# Designing a minibinder against an Azospirillum phage tail terminator-like protein

Target, a phage tail terminator-like protein from Azospirillum: MSYASARAAVEDRLQANWTATPIAWENVDFDPQAPGGSFPAGGPFIAFTVLWGHEWQRSFGADVNLYRNTGVLQLHVRTARGVGTSQAHTLADSLAALFRGQQFSGFTFWSAYPEPGEEEKEAGWYRVTVNVPFKLDEFY

Starting binder, a helical miniprotein of 85 residues: SDELKRELKQMMYLFMSALQAIEDLSPDEVPEFIREFKEHFASDNPEVMELFDQFIDELFEAGKFDPDNPEEMMKAFDEFLKKID

A model of the two together, with the target as the first chain:
Amino acid sequence: MSYASARAAVEDRLQANWTATPIAWENVDFDPQAPGGSFPAGGPFIAFTVLWGHEWQRSFGADVNLYRNTGVLQLHVRTARGVGTSQAHTLADSLAALFRGQQFSGFTFWSAYPEPGEEEKEAGWYRVTVNVPFKLDEFY
Amino acid sequence: SDELKRELKQMMYLFMSALQAIEDLSPDEVPEFIREFKEHFASDNPEVMELFDQFIDELFEAGKFDPDNPEEMMKAFDEFLKKID
Repeated sequence: MSYASARAAVEDRLQANWTATPIAWENVDFDPQAPGGSFPAGGPFIAFTVLWGHEWQRSFGADVNLYRNTGVLQLHVRTARGVGTSQAHTLADSLAALFRGQQFSGFTFWSAYPEPGEEEKEAGWYRVTVNVPFKLDEFY
Repeated sequence: SDELKRELKQMMYLFMSALQAIEDLSPDEVPEFIREFKEHFASDNPEVMELFDQFIDELFEAGKFDPDNPEEMMKAFDEFLKKID
């Protein structure tokens, strides 16, 4: 299994389908005050985290076998502090819909589990996180 | 405490992914499945592990441990989290 190709599949899906906000890609410079395009300075943005779980061998062959990995996709929505919570939850619902119940690139994503929103004290953002458990099947 | 809840949530979400991925889990296999999951989760924090065990016990006592009904298990988990602050 290639963690890099699995991560790229999630990135490609977001790149192709998410236009509502900027995306803060991991290890890529991102300034919420200068997000680019037509997006407002200090407006909402998203990111994601992958929590990897356990790998099982699901077939027994001589050269190539099916391996199943488990994990959780965490989808993070950040909106400006002090403007209420409706925007963050609406964006989180839309973002979760890209993954909830979807299958692509060997992934199967199940139900989405939103967390209560919280303020990030040091950064001045309101954050909502949605957790989407998955399996990833690959041959190698 | 906030960190404790965060780690417990991550453990629970990973448990849900494992439970849904295993397929063909019979009731007799559940204790070993849970034991193996806990070994792979590898938390160093004994309080997290103890709280996870308490939650699992509560699911069984309430008759709510059901791999085919993950929404009910997550509702129960949300209620459990409120009890521990």

The site lay across the target's strands and neighbouring loops. The binder's first helix ran from target Leu51 and Val72, past Pro133 and Trp110, to Trp56 and a basic cluster of Arg58, Arg68 and Lys135. From the second helix, binder His40 met target His54, and from the fourth, binder Met74 rested on target Tyr113.

All structures and binding effects here were computed with a model, not measured. "The baseline" means the best design at the time.

## The first helix, from target Leu51 to Pro133

Introduced into the starting binder, Gln10Asn produced a large predicted gain in binding. Both amides lay against target Leu51, but asparagine, one methylene shorter, also hydrogen-bonded to target Gln74. Nearby, target Glu115 gained a salt bridge from binder Arg6, plus packing and a hydrogen bond from binder Tyr13. Tyr13 left target Tyr113, and binder Ile22 left target Trp56. The new polar network presumably outweighed those losses, and this design became the baseline.

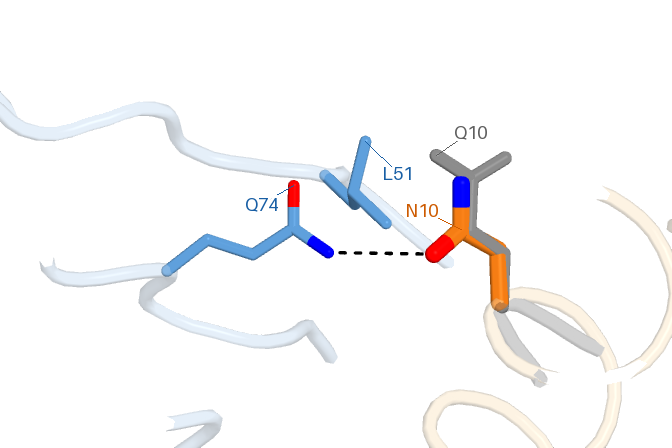
Gln10Asn beside target Leu51 and Gln74, with the old side chain in gray, the new one in orange and target residues in blue. These views use one predicted model apiece and draw its polar contacts as dashes; the text counts only contacts that most of the models share.

Carrying Met16Ile + Ser17Ala, the design was predicted to be a stronger binder than the baseline. Methionine had only grazed target Pro133, while isoleucine grazed Tyr113 as well. Alanine kept serine's contact with Pro133, and a methyl may suit that nonpolar ring better than a hydroxyl that is costly to bury. Neither mutation could be credited alone, and both were carried forward.

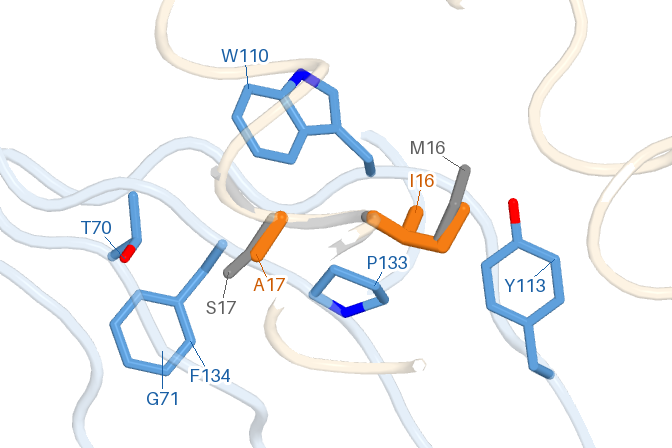
Met16Ile + Ser17Ala near target Trp110, Tyr113 and Pro133.

Ile16Ala rendered the binder less potent in modelled binding. Alanine lost isoleucine's light contacts with target Tyr113 and Pro133, suggesting that nonpolar bulk mattered even at this fringe position. Ile16 stayed.

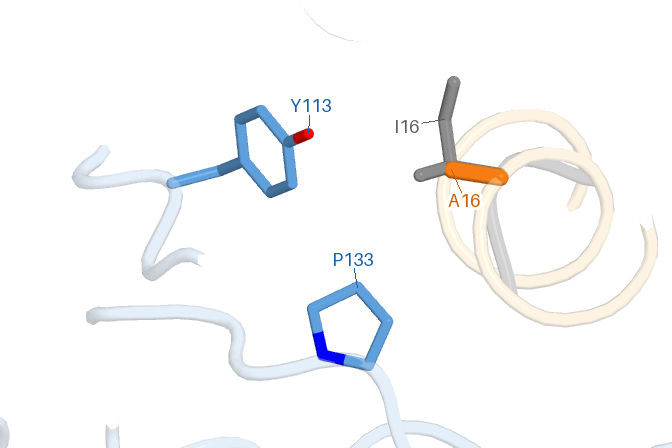
Ile16Ala beside target Tyr113 and Pro133.

## Around target Trp110 and Arg68

Ala21Val + Pro70Gln: a much worse binder, by prediction. Binder Ala21 had sat against target Trp56, with a backbone hydrogen bond to target Arg68. Valine instead pressed on target Arg68 and Thr70 without that bond. Binder Glu23 lost its salt bridges to target Arg68 and Lys135, although binder Glu36 picked up Trp56. Binder position 70 only brushed target Tyr113 either way. Crowding by the branched valine was a plausible cause, but replacing the proline could also have mattered.

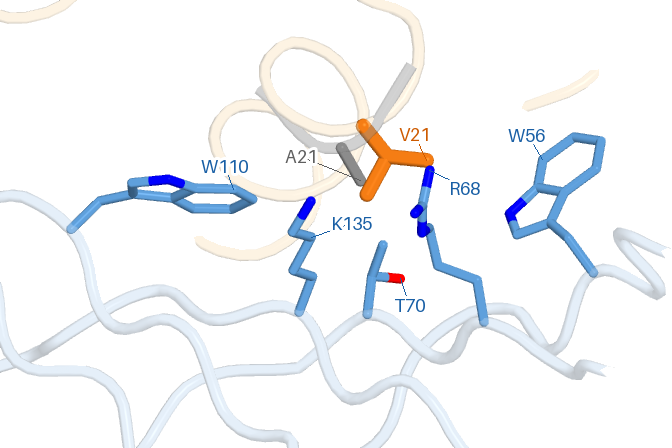
Ala21Val among target Trp56, Arg68, Thr70 and Lys135.

When introduced into the baseline, Tyr13Thr + Gln20Trp severely impaired predicted binding. Threonine still touched target Val72 and Asn131, but lacked tyrosine's hydrogen bonds to Glu115 and Asn131 and its packing against Glu115. Tryptophan spread beyond target Trp110 to Thr108, Pro133, Phe134 and Lys135. Elsewhere, binder Arg6 came close to the like-charged target Arg127, and binder His40 lost its hydrogen bond. A wider footprint at one position did not guarantee a better interface.

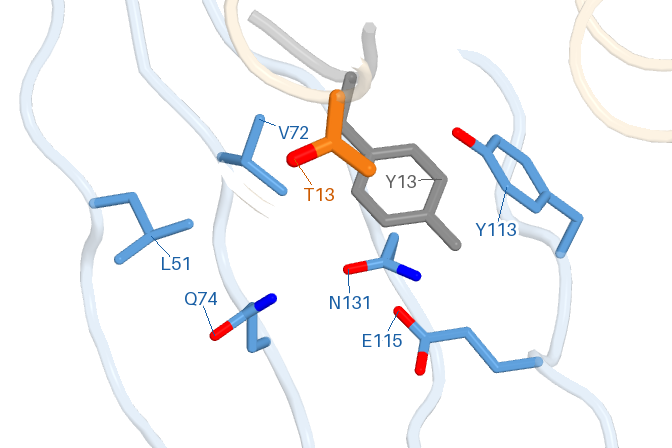
Tyr13Thr with target Val72, Glu115 and Asn131.

After Gln20Val, the binder was expected to bind more loosely. Both side chains lay against target Trp110, so the contacts did not explain the loss. Valine's lower preference for helices may have contributed.

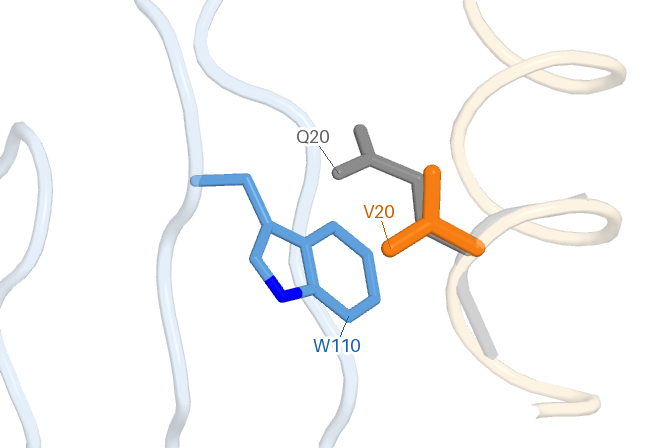
Gln20Val beside target Trp110.

Introduced into the baseline, Ile16Arg + Ala21Arg produced a large loss in computed binding. The model could not place this binder reliably, leaving no new contacts to interpret. An arginine at binder position 21 would bring bulk and positive charge next to target Arg68 and Lys135, a likely mismatch, though the loss of Ile16 could have contributed too.

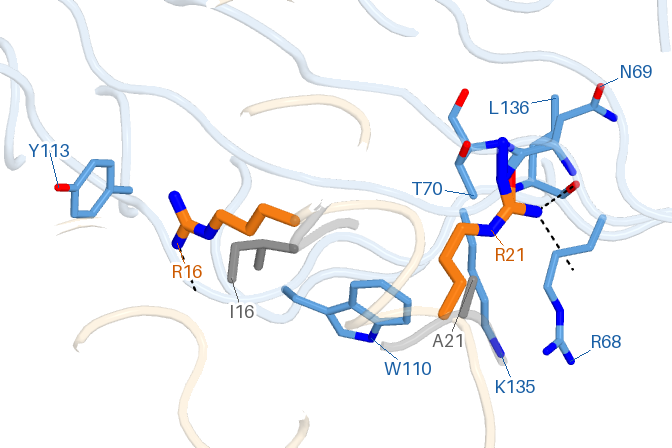
Ile16Arg + Ala21Arg near target Arg68, Trp110, Tyr113 and Lys135.

## The centre, over target Val72 and Pro133

Carrying Ala17Tyr + Glu23Asp, the design was predicted to be far weaker than the baseline. Tyrosine still met target Pro133, but binder Tyr13 lost its contact with target Val72 and its hydrogen bond to Asn131, as though the new ring had displaced the helix. Aspartate kept glutamate's charge but none of its salt bridges to the basic cluster, perhaps for lack of reach. Added packing by binder Ala21 and Ile22 did not compensate.

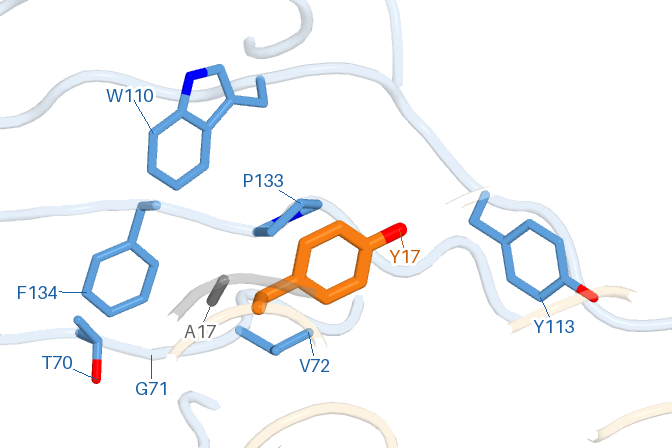
Ala17Tyr among target Val72, Trp110, Tyr113 and Pro133.

Ala17Met + His40Gln rendered the binder far less potent in predicted binding, with no dependable model of the complex. The pair put a long side chain where a methyl had met target Pro133, and removed the ring that had packed against and hydrogen-bonded to target His54. Their effects could not be separated.

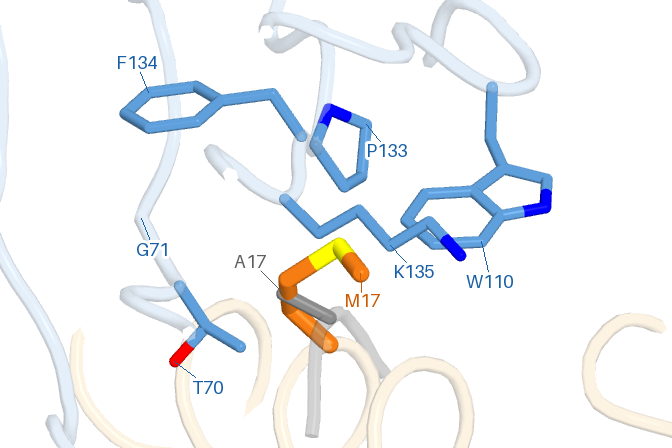
Ala17Met near target Thr70, Trp110 and Pro133.

Tyr13Asn + Leu14Ala: a far worse binder in the calculation, again with an uncertain binding geometry. In the baseline, binder Leu14 covered target Leu51, Gly71 and Val72, while Tyr13 spanned target Val72, Glu115 and Asn131. Shrinking both probably stripped away much of the interface's nonpolar core.

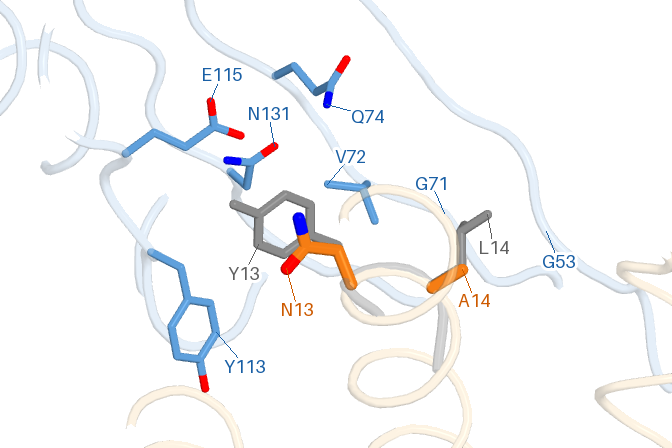
Tyr13Asn + Leu14Ala laid onto the earlier design's pose, near target Gly71, Val72, Glu115 and Asn131.

## The flanks, at target Tyr113 and the basic cluster

When introduced into the baseline, Lys9Pro + Glu71Val had essentially no effect on predicted binding. Binder Lys9 had only skimmed target Glu115, and proline made no lasting contact. Binder Glu71 had hydrogen-bonded to target Ser111 and leaned on Tyr113, whereas valine merely brushed both. Binder His40 also lost its hydrogen bond. The contacts did not explain why these losses, and a proline within a helix, were tolerated. Neither mutation was kept.

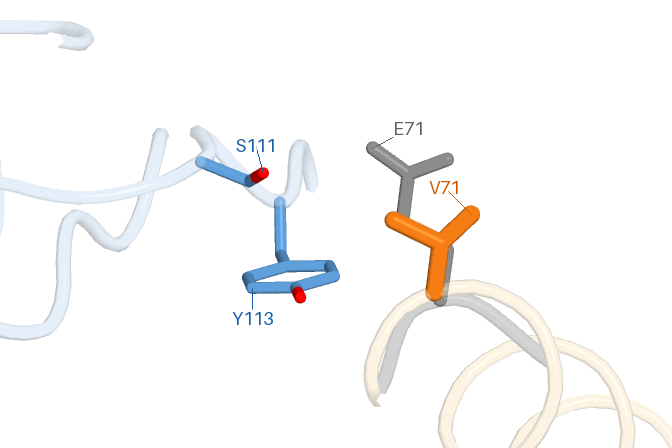
Glu71Val beside target Ser111 and Tyr113.

After Glu23Gln + His40Asn, the binder was expected to bind about as before. Asparagine preserved both the packing and the hydrogen bond with target His54. Glutamine gave up the salt bridges to target Arg58, Arg68 and Lys135 for glancing contacts with the latter two. Those bridges may have been worth less than they looked, since pairing charges also costs them hydration. The baseline was unchanged.

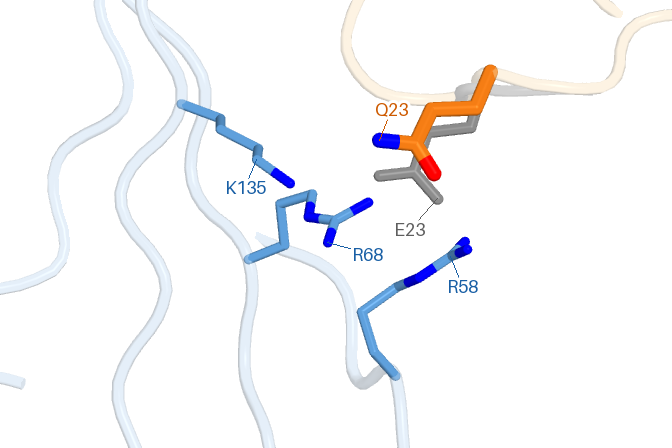
Glu23Gln with target Arg58, Arg68 and Lys135.

Introduced into the baseline, Ala21Gly + Glu71Asp produced a gain in predicted binding. Glycine gave up alanine's contact with target Trp56 but kept the backbone hydrogen bond to Arg68. Aspartate hydrogen-bonded to target Tyr113, replacing glutamate's packing there and its bond to Ser111. Together with the valine and arginine designs, this suggested little room at binder position 21, although the gain could have come from either mutation. Both entered the baseline.

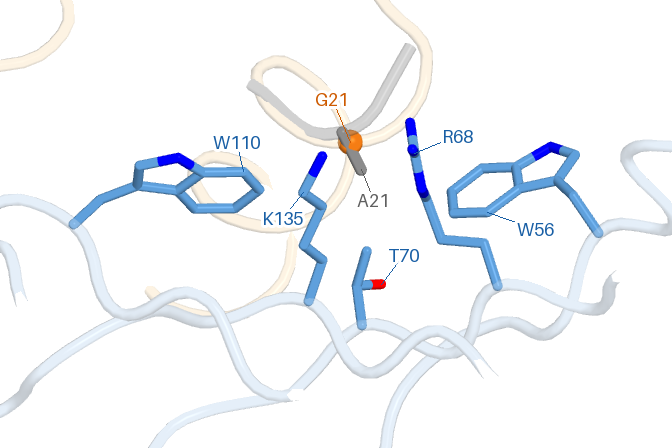
Ala21Gly among target Trp56, Arg68, Thr70 and Trp110.

## Along the first helix, from target Glu115 to Trp56

Carrying Leu14Lys + Met74Val, the design was modelled as a weaker binder than the baseline. Lysine retained target Leu51 but lost Gly71 and Val72, while binder Val74 still rested on target Tyr113. Binder Tyr13 shifted toward Tyr113 and lost its hydrogen bonds to target Glu115 and Asn131, and binder Lys9 gained a salt bridge to Glu115. A charge on this nonpolar patch was the likelier culprit, but it was not tested alone.

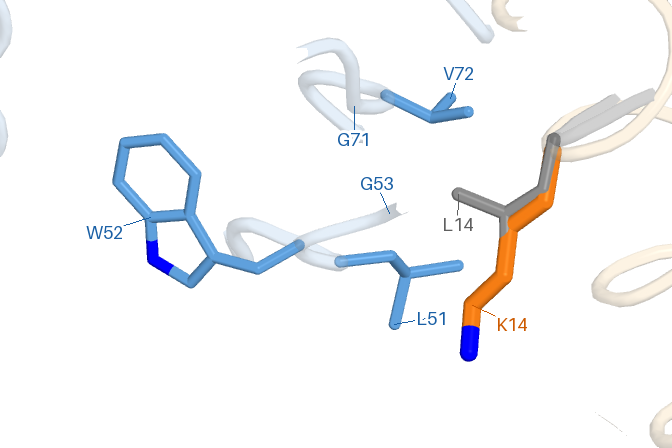
Leu14Lys over target Leu51, Gly71 and Val72.

Arg6Ala + Glu23Gln rendered the binder less potent in computed binding. Alanine lost the salt bridge to target Glu115, and glutamine traded the bridges to the basic cluster for a hydrogen bond to target Arg68. Because Glu23Gln had been tolerated earlier, suspicion fell on the loss of Arg6, with the caveat that the rest of the binder differed between those designs.

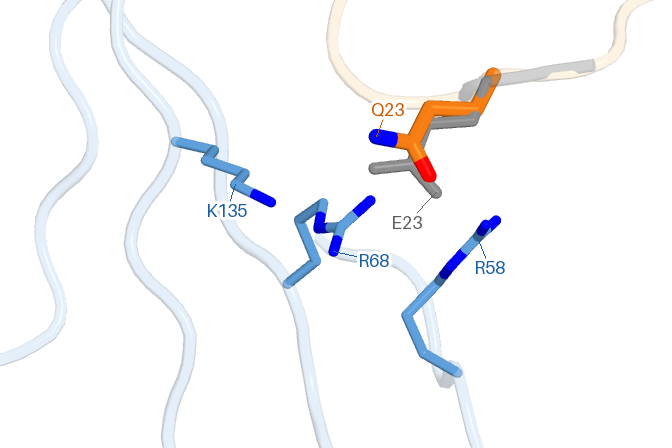
Glu23Gln beside target Arg58, Arg68 and Lys135.

Ala17Tyr, this time alone: a far worse predicted binder. The ring reached target Trp110 and Tyr113 as well as Pro133, and binder Gln20 and Ile22 gained hydrogen bonds. Yet binder Tyr13 again lost target Val72 and its bond to Asn131, and binder Glu23 lost its bridge to target Arg58. Tyrosine was thus enough to do the damage, probably by wedging the helix out of position.

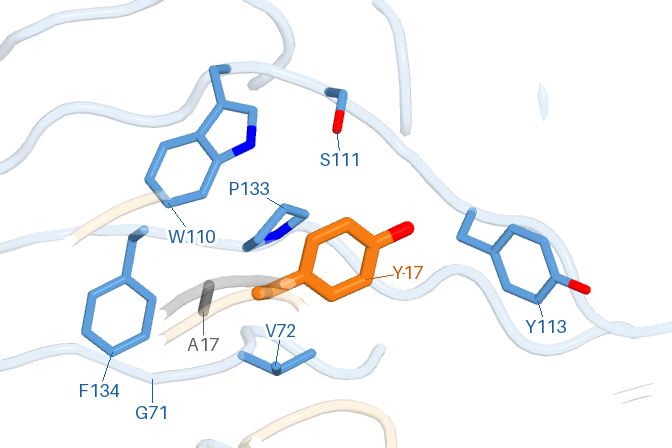
Ala17Tyr with target Val72, Trp110, Tyr113 and Pro133.

When introduced into the baseline, Glu23Tyr + Phe33Leu impaired predicted binding. Tyrosine only skirted the basic cluster that glutamate had bridged. Leucine lost binder Phe33's faint contact with target Trp56, which binder Glu36 now touched. Since removing the charge at position 23 had once been tolerated, tyrosine's bulk or altered packing around position 33 may have been involved.

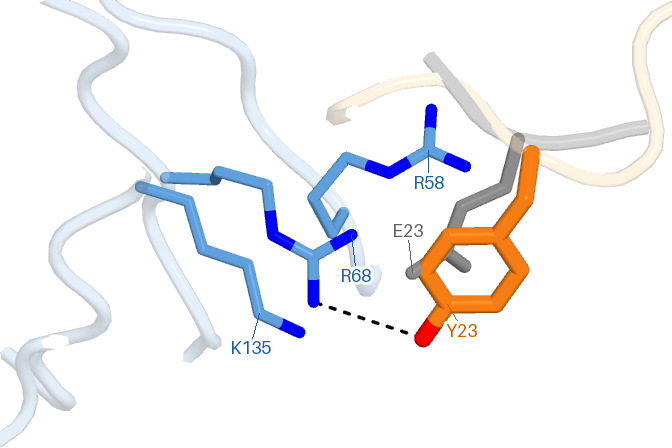
Glu23Tyr near target Arg58, Arg68 and Lys135.

After Ile22Phe, the binder was predicted to bind much as before. Isoleucine, which in this baseline again lay against target Trp56, gave way to a phenylalanine whose backbone hydrogen-bonded to target Arg58. The exchange appeared roughly even, and Ile22 stayed.

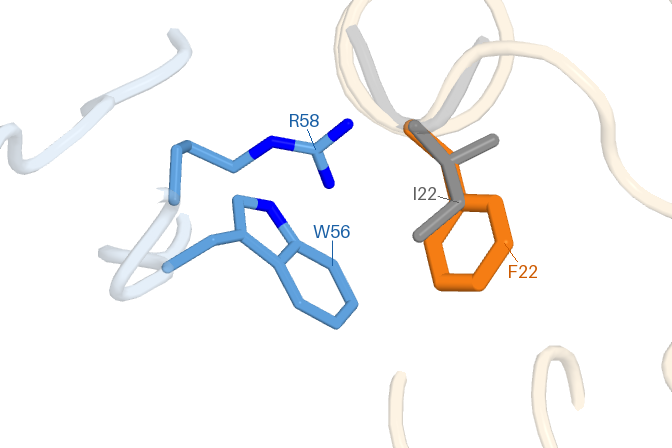
Ile22Phe beside target Trp56 and Arg58.

## What this target wants from a binder

The best design carried Gln10Asn + Met16Ile + Ser17Ala + Ala21Gly + Glu71Asp. It was predicted to bind far better than the starting binder, with a confidently modelled interface.

Its sequence: SDELKRELKNMMYLFIAALQGIEDLSPDEVPEFIREFKEHFASDNPEVMELFDQFIDELFEAGKFDPDNPDEMMKAFDEFLKKID

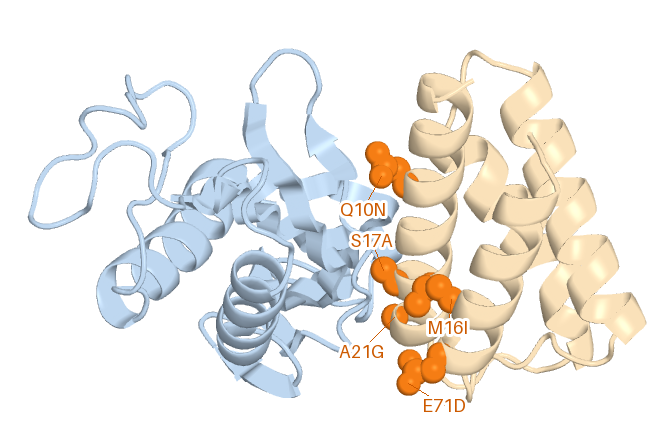
The final complex, with the target in pale blue, the binder in pale orange and side chains that differ from the start as orange spheres.

The predictions favored an interface carried by the binder's first helix. At one end, they preferred a short amide, Asn10, for target Gln74, and probably a positive Arg6 for target Glu115. In the middle, the best designs kept Tyr13, which combined packing on target Val72 with hydrogen bonds to Glu115 and Asn131, and a nonpolar Leu14 over target Leu51, Gly71 and Val72. Isoleucine beat alanine at binder position 16, and glutamine beat valine at 20. Small residues were favored where the helix seemed to run closest: Ala17 against target Pro133, and Gly21 with its backbone bonded to target Arg68.

The flanks looked more forgiving. The best design paired binder Glu23 with the basic cluster, His40 with target His54, and Asp71 and Met74 with target Tyr113, but some designs altered at binder positions 22, 23, 40 and 71 fared about as well as their baselines.

The predictions argued most directly against tyrosine at binder position 17. On the less certain evidence of paired mutations, they also disfavored bulk at 21, a shortened side chain at 13, and a charged or very small residue at 14. Extra contacts were generally a poor bargain when they came at the expense of Tyr13's hydrogen bonds.